Edits to a minibinder against a C-type lectin domain-containing protein from Characoidei

Target sequence: MVRVTEMSLLFVLFMASLASEVTEVDFSAVIEDTIQLDLSTFVKEQTDKKVTAAQPCLPACPFGWVKFDGRCFNYFSQAVDWATAEALCLNEGANLVSIHNRYEHQLVKAVIRAHDPIENPTWLGLNNCQKRDSWFWSDGTKYDYSKWNRGEPNHSNNECCVHVNWGDQKDWNDVLCNHAYPFVCVKRPA

Starting binder: MKEKVEEVLEVIKKIKEKLEENGGKLTKEELQEFISELEEKIYEAQIVREEEGLEENEDVKEFLDRAKFILALLKVMLQAHYLQEKAENNQ

A model of the two together, with the target as the first chain:
Amino acid sequence: MVRVTEMSLLFVLFMASLASEVTEVDFSAVIEDTIQLDLSTFVKEQTDKKVTAAQPCLPACPFGWVKFDGRCFNYFSQAVDWATAEALCLNEGANLVSIHNRYEHQLVKAVIRAHDPIENPTWLGLNNCQKRDSWFWSDGTKYDYSKWNRGEPNHSNNECCVHVNWGDQKDWNDVLCNHAYPFVCVKRPA
Amino acid sequence: MKEKVEEVLEVIKKIKEKLEENGGKLTKEELQEFISELEEKIYEAQIVREEEGLEENEDVKEFLDRAKFILALLKVMLQAHYLQEKAENNQ
């Protein structure tokens, strides 16, 4: 029975997400999946503690940056080559964006789409310009996640920088670093 | 921990209900209220998770990761509202 209900709900949530202005992610489906998590397996009744949360001194991102999982993300519409994009991120105290899980990938795409509904190709901080089989994020974080387009990376000569929103899949592709694209920066809050 | 998870879920359910009422959209004011409420409840849940030593509990981690992602998407939606207002005011 759950299968039939889930399919009907997913269709309704999909239609609702088409009215969403900001993301190709099915936001309603993420909400519903979160609500339906079986919490009985991990949550034990604890001694009642009155959590009076300390005043929200949460690390904040600067205005215009979106916080997720301890990092701040922002889109810049100036189309420049990869090295210039990294330098512009550095001027913001940031690096070209690194992506380490499916949620960060989806968030980066949502941030791009909020500024560019067409979802034009956009620089990521990934390159293998030092060595063909060695991928590096410009912020020095581990290469532990990827979302390449089917058939990518194809290792075409001299294509060692990476952008997102390529082709019909709108995922990752390696390209010439001297092409000009807008870019996403990432940093930790101050 | 159970109580804090339920409090986060209560906010998420309110967001779901409002999305359904509005045909998949939230107003700027609704976004601001939901962001504030959800951020507070996530913060409180994170504190209890640490106090109860549940950092390695995969189900708590997955729940909180999803809740934080919902919060981030609300913030993107709010940013989109500001960008649309700016575009309209420049006409």

All structures and outcomes here were computed, by predicting each complex and evaluating its interface, and none was measured.

1. D59E was predicted to leave binding about unchanged. The binder's Asp59, on helix 3, had hydrogen-bonded to target Thr41 and rested against target Phe42. The longer glutamate kept the Phe42 contact but dropped the hydrogen bond, which suggested that the bond contributed little. The starting design remained the current lead.

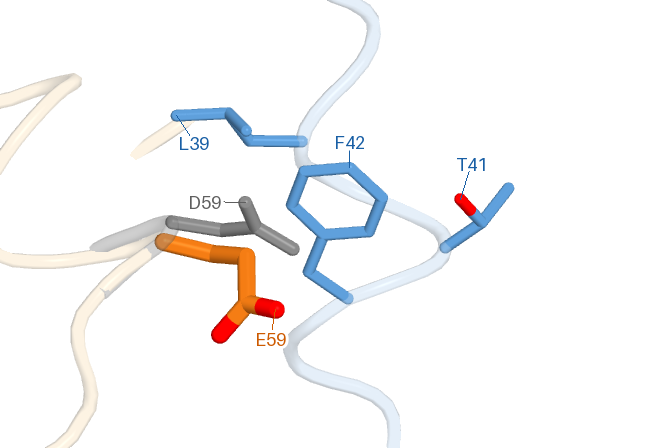
D59E near target Leu39, Thr41 and Phe42, with the old side chain in gray, the new one in orange and target residues in blue. Dashes in these pictures mark polar contacts in a single prediction; the description keeps to bonds found in a majority of the models.

2. K13Q+A72D was predicted to weaken binding sharply, and the pair was dropped. Binder Lys13 had lain against target Ile35, while Ala72 sat against target Phe68 and Leu107. The variant could not be placed reliably, so its contacts were unknown. Forcing a carboxylate between hydrophobic side chains is costly, making A72D the likelier cause, though it was not tested alone.

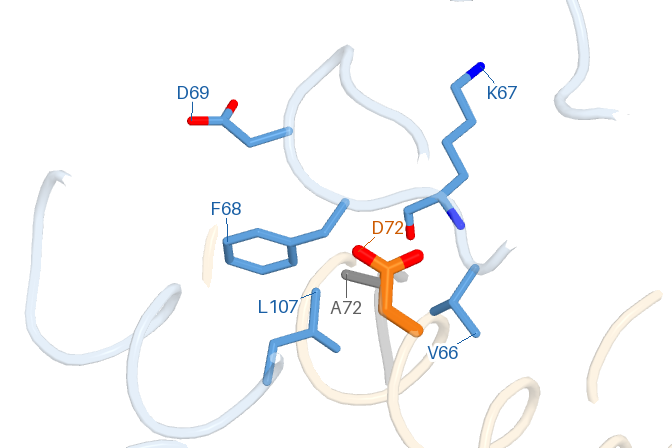
A72D with target Val66, Lys67, Phe68, Asp69 and Leu107.

3. F69V+Q84R also weakened predicted binding by a large margin and was discarded. The binder's Phe69 had nestled among target Val25, Val30, Phe68, Tyr103, Gln106 and Leu107, whereas Gln84 had no consistent partner. No trustworthy complex emerged. Valine probably left much of that pocket empty, although a contribution from Arg84 could not be excluded.

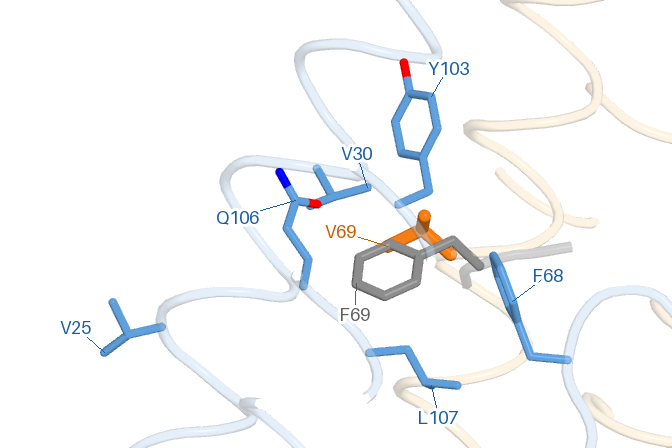
F69V among target Val25, Val30, Phe68, Tyr103, Gln106 and Leu107.

4. With L9R, predicted binding hardly moved, and the current lead stayed. Binder Leu9, on helix 1, had touched target Ile35. Arginine kept that contact and added hydrogen bonds to the target backbone at Thr34, Ile35 and Leu37. Nearby, target Leu37 exchanged binder Arg66 for Glu62 as a partner. The new bonds may only have repaid the cost of pulling a charged group away from water.

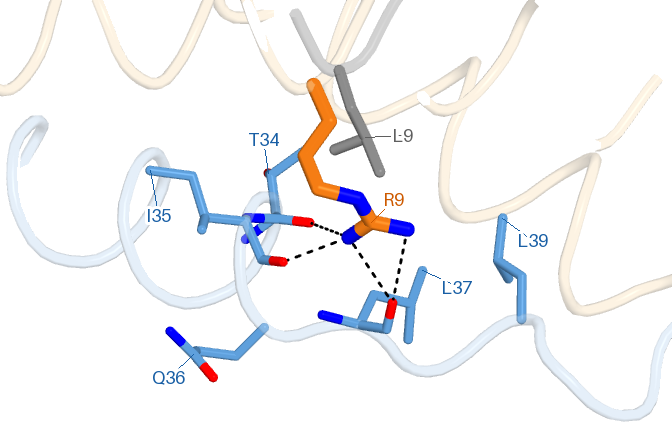
L9R beside target Thr34, Ile35, Gln36, Leu37 and Leu39.

5. L19A+F69W+A72W was predicted to weaken binding severely, and none of the edits was kept. Binder Leu19 had leaned on target Phe27, and Phe69 and Ala72 had shared target Phe68 and Leu107. The variant had no dependable bound arrangement. Tryptophans one helical turn apart plausibly overcrowded that surface, while alanine shortened the reach toward Phe27, but these effects could not be separated.

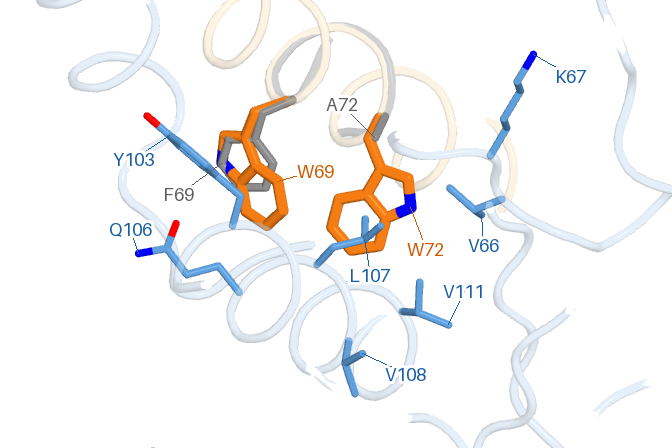
F69W+A72W laid onto the earlier design's pose, with target Val66, Lys67, Tyr103, Gln106, Leu107, Val108 and Val111.

6. For E51A+L83M the prediction was weaker binding, so the current lead held. Binder Glu51 had only grazed target Lys49, and alanine made no lasting contact. Near the end of helix 3, Leu83 had met target Ala114 and His115, while methionine met only His115. Branched leucine may have fitted better than flexible methionine, though losing the negative charge near Lys49 could also have mattered.

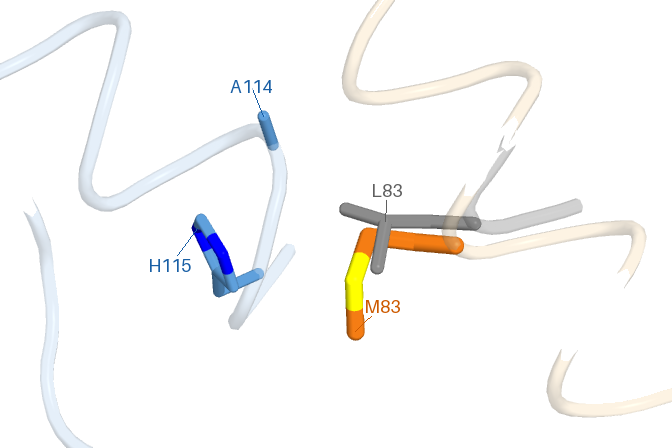
L83M next to target Ala114 and His115.

7. Q32K+F63L made no real difference to predicted binding and was not adopted. Binder position 32 stayed off the interface. The binder's Phe63 had covered target Thr34, Leu37 and Leu39, and leucine retained only Leu37. Binder Leu9 moved from target Ile35 to Thr34, and Glu62 and Arg66 picked up target Leu37 and Asp33, respectively, perhaps compensating. The salt bridge from binder Lys68 to target Asp69 also disappeared without an evident net cost.

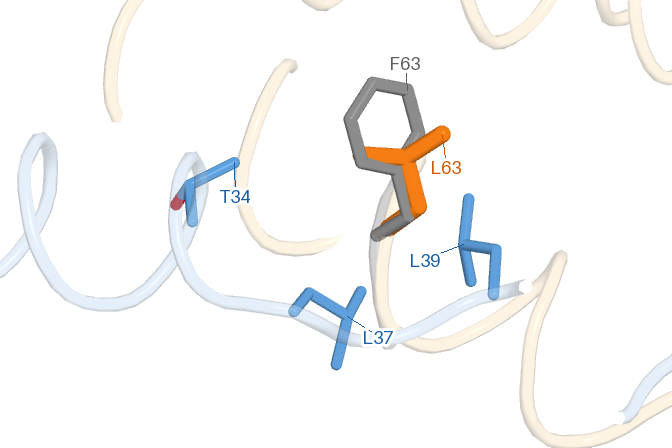
F63L against target Thr34, Leu37 and Leu39.

8. R49Q+D59E+Q79V was predicted to strengthen binding and became the current lead. Binder position 49 had no stable contact before or after. Glu59 kept the hydrogen bond to target Thr41 this time and lay against that residue instead of Phe42. Gln79 had hydrogen-bonded to the backbone of target Gly64, and valine replaced that bond with close packing, while binder Val76 lost touch with target Val111. A compact nonpolar group may suit the surface left open by glycine. Since D59E alone had been neutral, Q79V was a reasonable candidate for the gain, but no variant isolated it.

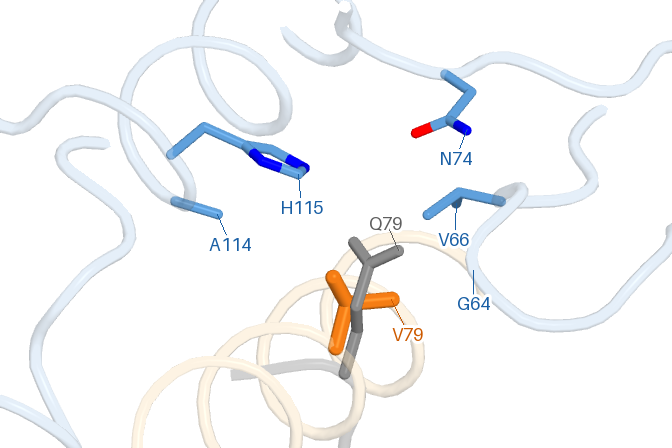
Q79V with target Gly64, Val66, Asn74, Ala114 and His115.

9. V60I+L73Y+Y82R left predicted binding about level with the current lead and was set aside. Binder Ile60 touched target Phe42 as valine had, and Arg82 took over tyrosine's contact with target Phe63. Leu73 had met target Val25 and Phe27; tyrosine kept Phe27, reached Ala110 and hydrogen-bonded to Arg113. Elsewhere, gains such as binder Val76 returning to target Val111 came with losses such as binder Leu19 leaving Phe27, so the changes may have cancelled.

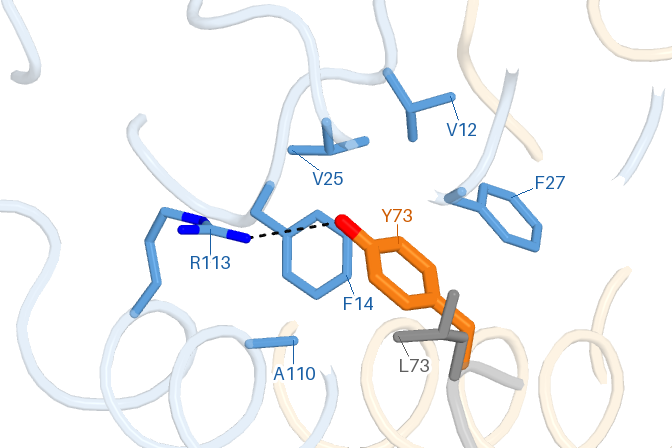
L73Y with target Val12, Phe14, Val25, Phe27, Ala110 and Arg113.

10. E40M had no appreciable effect on predicted binding, and the current lead was unchanged. On binder helix 2, methionine rested against target Gln55 just as glutamate had, and neighboring Glu39 gained a contact with target Leu58. The charge at position 40 seemed to matter little.

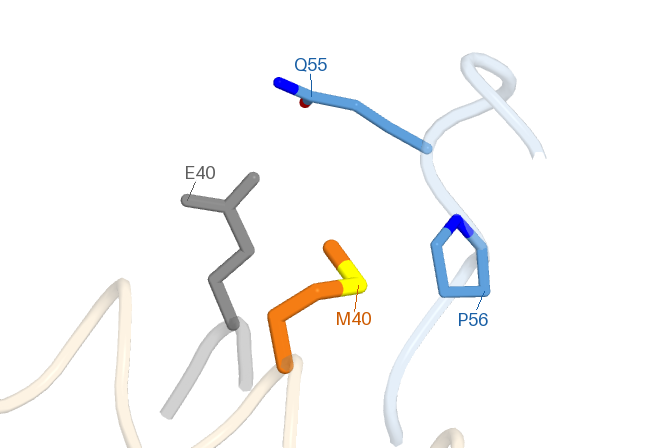
E40M near target Gln55 and Pro56.

11. K13M was likewise predicted to be neutral and was not carried forward. Both lysine and methionine at this binder position lay against target Ile35. The contact probably relied on the nonpolar stretch that both side chains offer, with no need for lysine's charge.

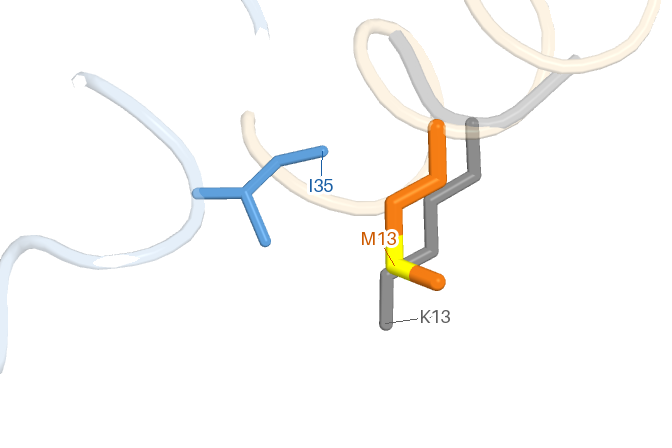
K13M beside target Ile35.

12. I12K+K75W brought a steep fall in predicted binding and was rejected. Binder Ile12 had fitted against target Ile31 and Ile35, and Lys75 had just brushed target Val66 and Lys67. The modelling found no convincing placement for the variant. A charge in the isoleucine cluster or a bulky ring against the target's strand could each explain the loss.

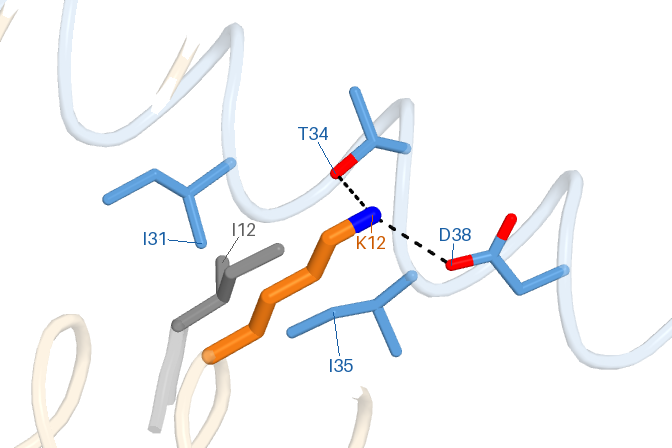
I12K with target Ile31, Thr34, Ile35 and Asp38.

13. F69R, on its own, was predicted to weaken binding drastically, leaving the current lead in place. There, binder Phe69 was surrounded by target Val25, Val30, Tyr103, Gln106 and Leu107. With arginine, no reliable complex was obtained. This edit isolated the position's importance: a largely hydrophobic pocket presumably could not accommodate a charged group. Together with the valine and tryptophan variants, it suggested that both phenylalanine's size and its nonpolar character suited the site.

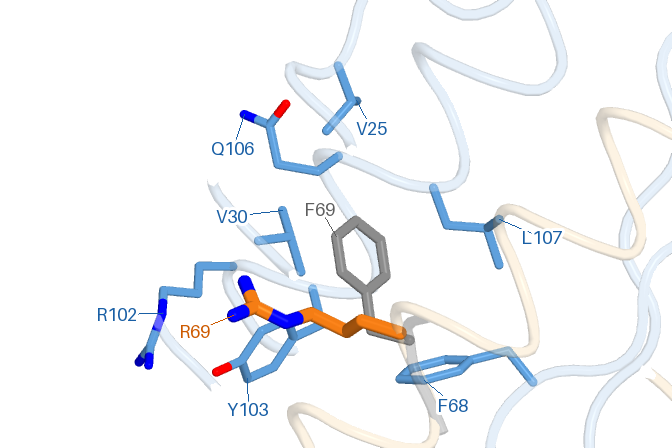
F69R laid onto the earlier design's pose, amid target Val25, Val30, Phe68, Arg102, Tyr103, Gln106 and Leu107.

14. After E59L+A80R, predicted binding stood about where it had, and neither edit was retained. Binder Leu59 gave up glutamate's hydrogen bond to target Thr41 and touched Leu37 instead. Ala80 had contacted target Val22, whereas arginine reached Ala114. Both positions appeared able to swap partners, and again the Thr41 bond looked dispensable.

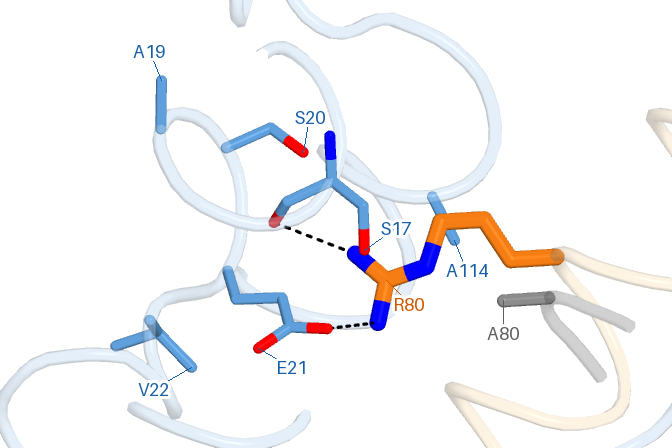
A80R with target Ser17, Ala19, Ser20, Glu21, Val22 and Ala114.

15. D65M was predicted to strengthen binding greatly, and this variant took over as the current lead. Binder Asp65 had touched target Tyr103 and, in the starting model, sat close to the like charge of target Asp69. Methionine kept Tyr103 and extended to target Phe68 and Asp69. The gain belonged to this edit alone, and probably came from removing an unfavorable negative charge while laying a flexible nonpolar chain against the aromatic rings.

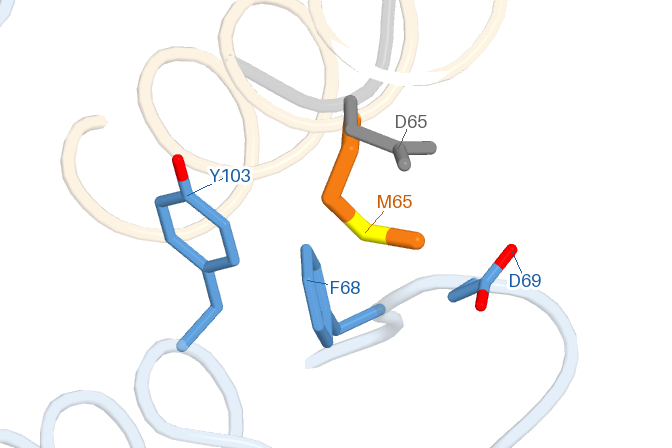
D65M with target Phe68, Asp69 and Tyr103.

16. E40M+K75Q strengthened predicted binding further, giving a new current lead. Binder Lys75 had scarcely reached target Val66 and Lys67, but glutamine settled against both and hydrogen-bonded to the Lys67 backbone. The binder shifted: Met40 lost glutamate's contact with target Gln55, Leu73 left target Thr23, and Glu39 gained target Leu58 and a salt bridge to Lys67. Removing a positive charge beside Lys67 may have allowed the closer approach. E40M's neutrality in step 10 pointed toward K75Q, although that comparison used an earlier lead.

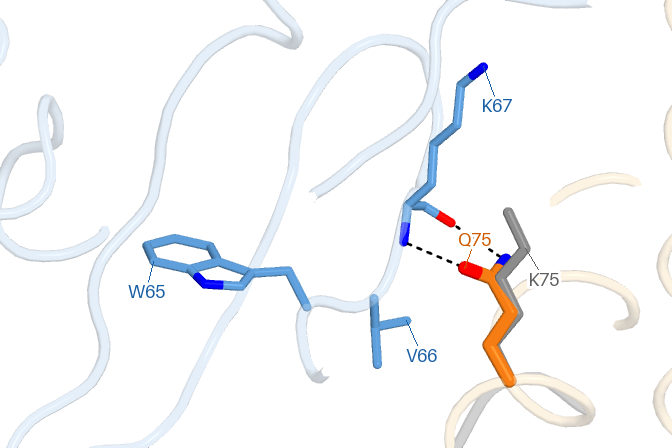
K75Q with target Trp65, Val66 and Lys67, the old binder laid onto the new pose.

17. Y43F+Y82M was predicted to bind about as well as the current lead and did not replace it. Binder Phe43 kept tyrosine's contact with target Leu58 and added Pro56, while Met82 stayed against target Phe63. The pose moved, bringing binder Gln84 to target Val12. Neither tyrosine hydroxyl appeared to be needed.

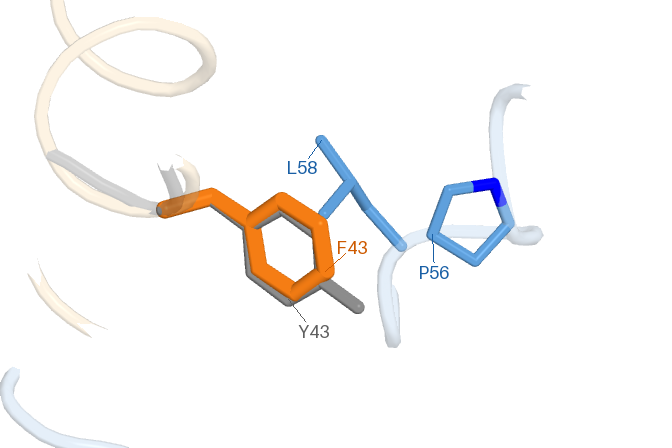
Y43F near target Pro56 and Leu58, the old binder laid onto the new pose.

18. E29L+K68Y+Q84M was predicted to weaken binding and was not kept. Binder position 29 remained away from the target. Tyr68 preserved lysine's contacts with target Phe68 and Asp69 but could not form its salt bridge to Asp69. The binder repositioned, with the previously unengaged position 84 meeting target Met15 and Leu73 regaining target Thr23. The missing salt bridge may have contributed, but it had also vanished in step 7 without a net penalty, so the contacts did not settle the cause.

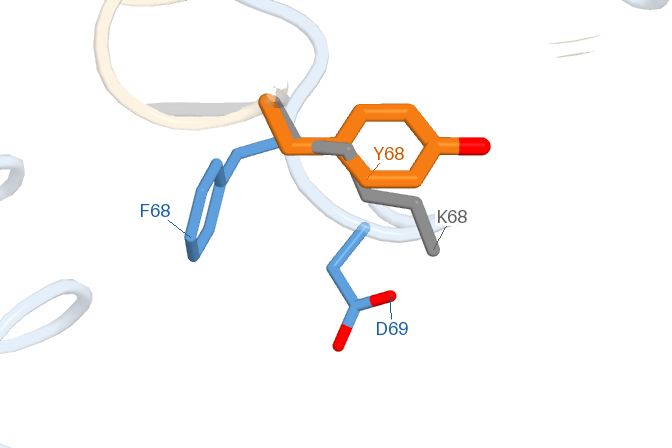
K68Y with target Phe68 and Asp69, the old binder laid onto the new pose.

The best design overall came from step 16 and carried E40M+R49Q+D59E+D65M+K75Q+Q79V. It was predicted to bind far more strongly than the starting binder, with a confidently modelled interface.

Final binder: MKEKVEEVLEVIKKIKEKLEENGGKLTKEELQEFISELEMKIYEAQIVQEEEGLEENEEVKEFLMRAKFILALLQVMLVAHYLQEKAENNQ

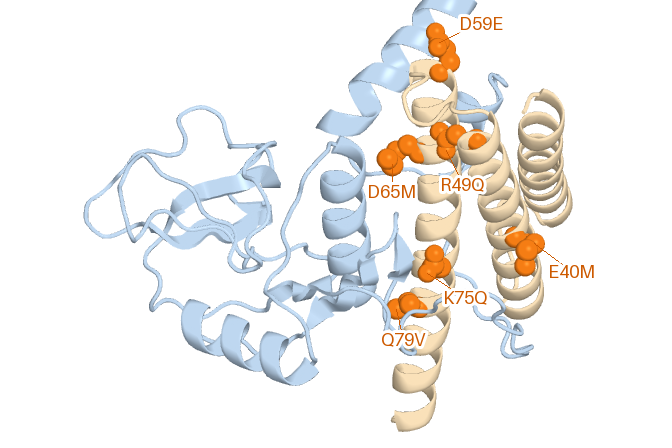
The final complex, with the target in pale blue, the binder in pale orange and side chains that differ from the start as orange spheres.

For this target, the predictions favor a mostly nonpolar face on binder helix 3, centered on Phe69 in the pocket formed by target Val25, Val30, Phe68, Tyr103, Gln106 and Leu107. Beside it, they favor methionine over aspartate at binder position 65 and, less certainly, a small Ala72. Binder Ile12, Leu19, Ile70, Leu73, Leu74 and Met77 cover the target's hydrophobic stretch around Phe27, Ile31 and Ile35, though none was tested alone.

Around that core, edits made in combination support a neutral hydrogen-bonding Gln75 against the backbone of target Lys67, a compact Val79 against target Gly64, and keeping Leu83 and Lys68. Binder Glu39 and Glu62 supply modelled salt bridges to target Lys67 and Arg102. Binder positions 9, 13, 40, 59 and 82 appear tolerant, and extra hydrogen bonds alone did not guarantee a predicted gain. The things to avoid are charge at binder position 69 and probably at 12 and 72, a negative charge at 65 near target Asp69, and, on the evidence of combined edits, shrinking Phe69 or crowding positions 69 and 72 with larger rings.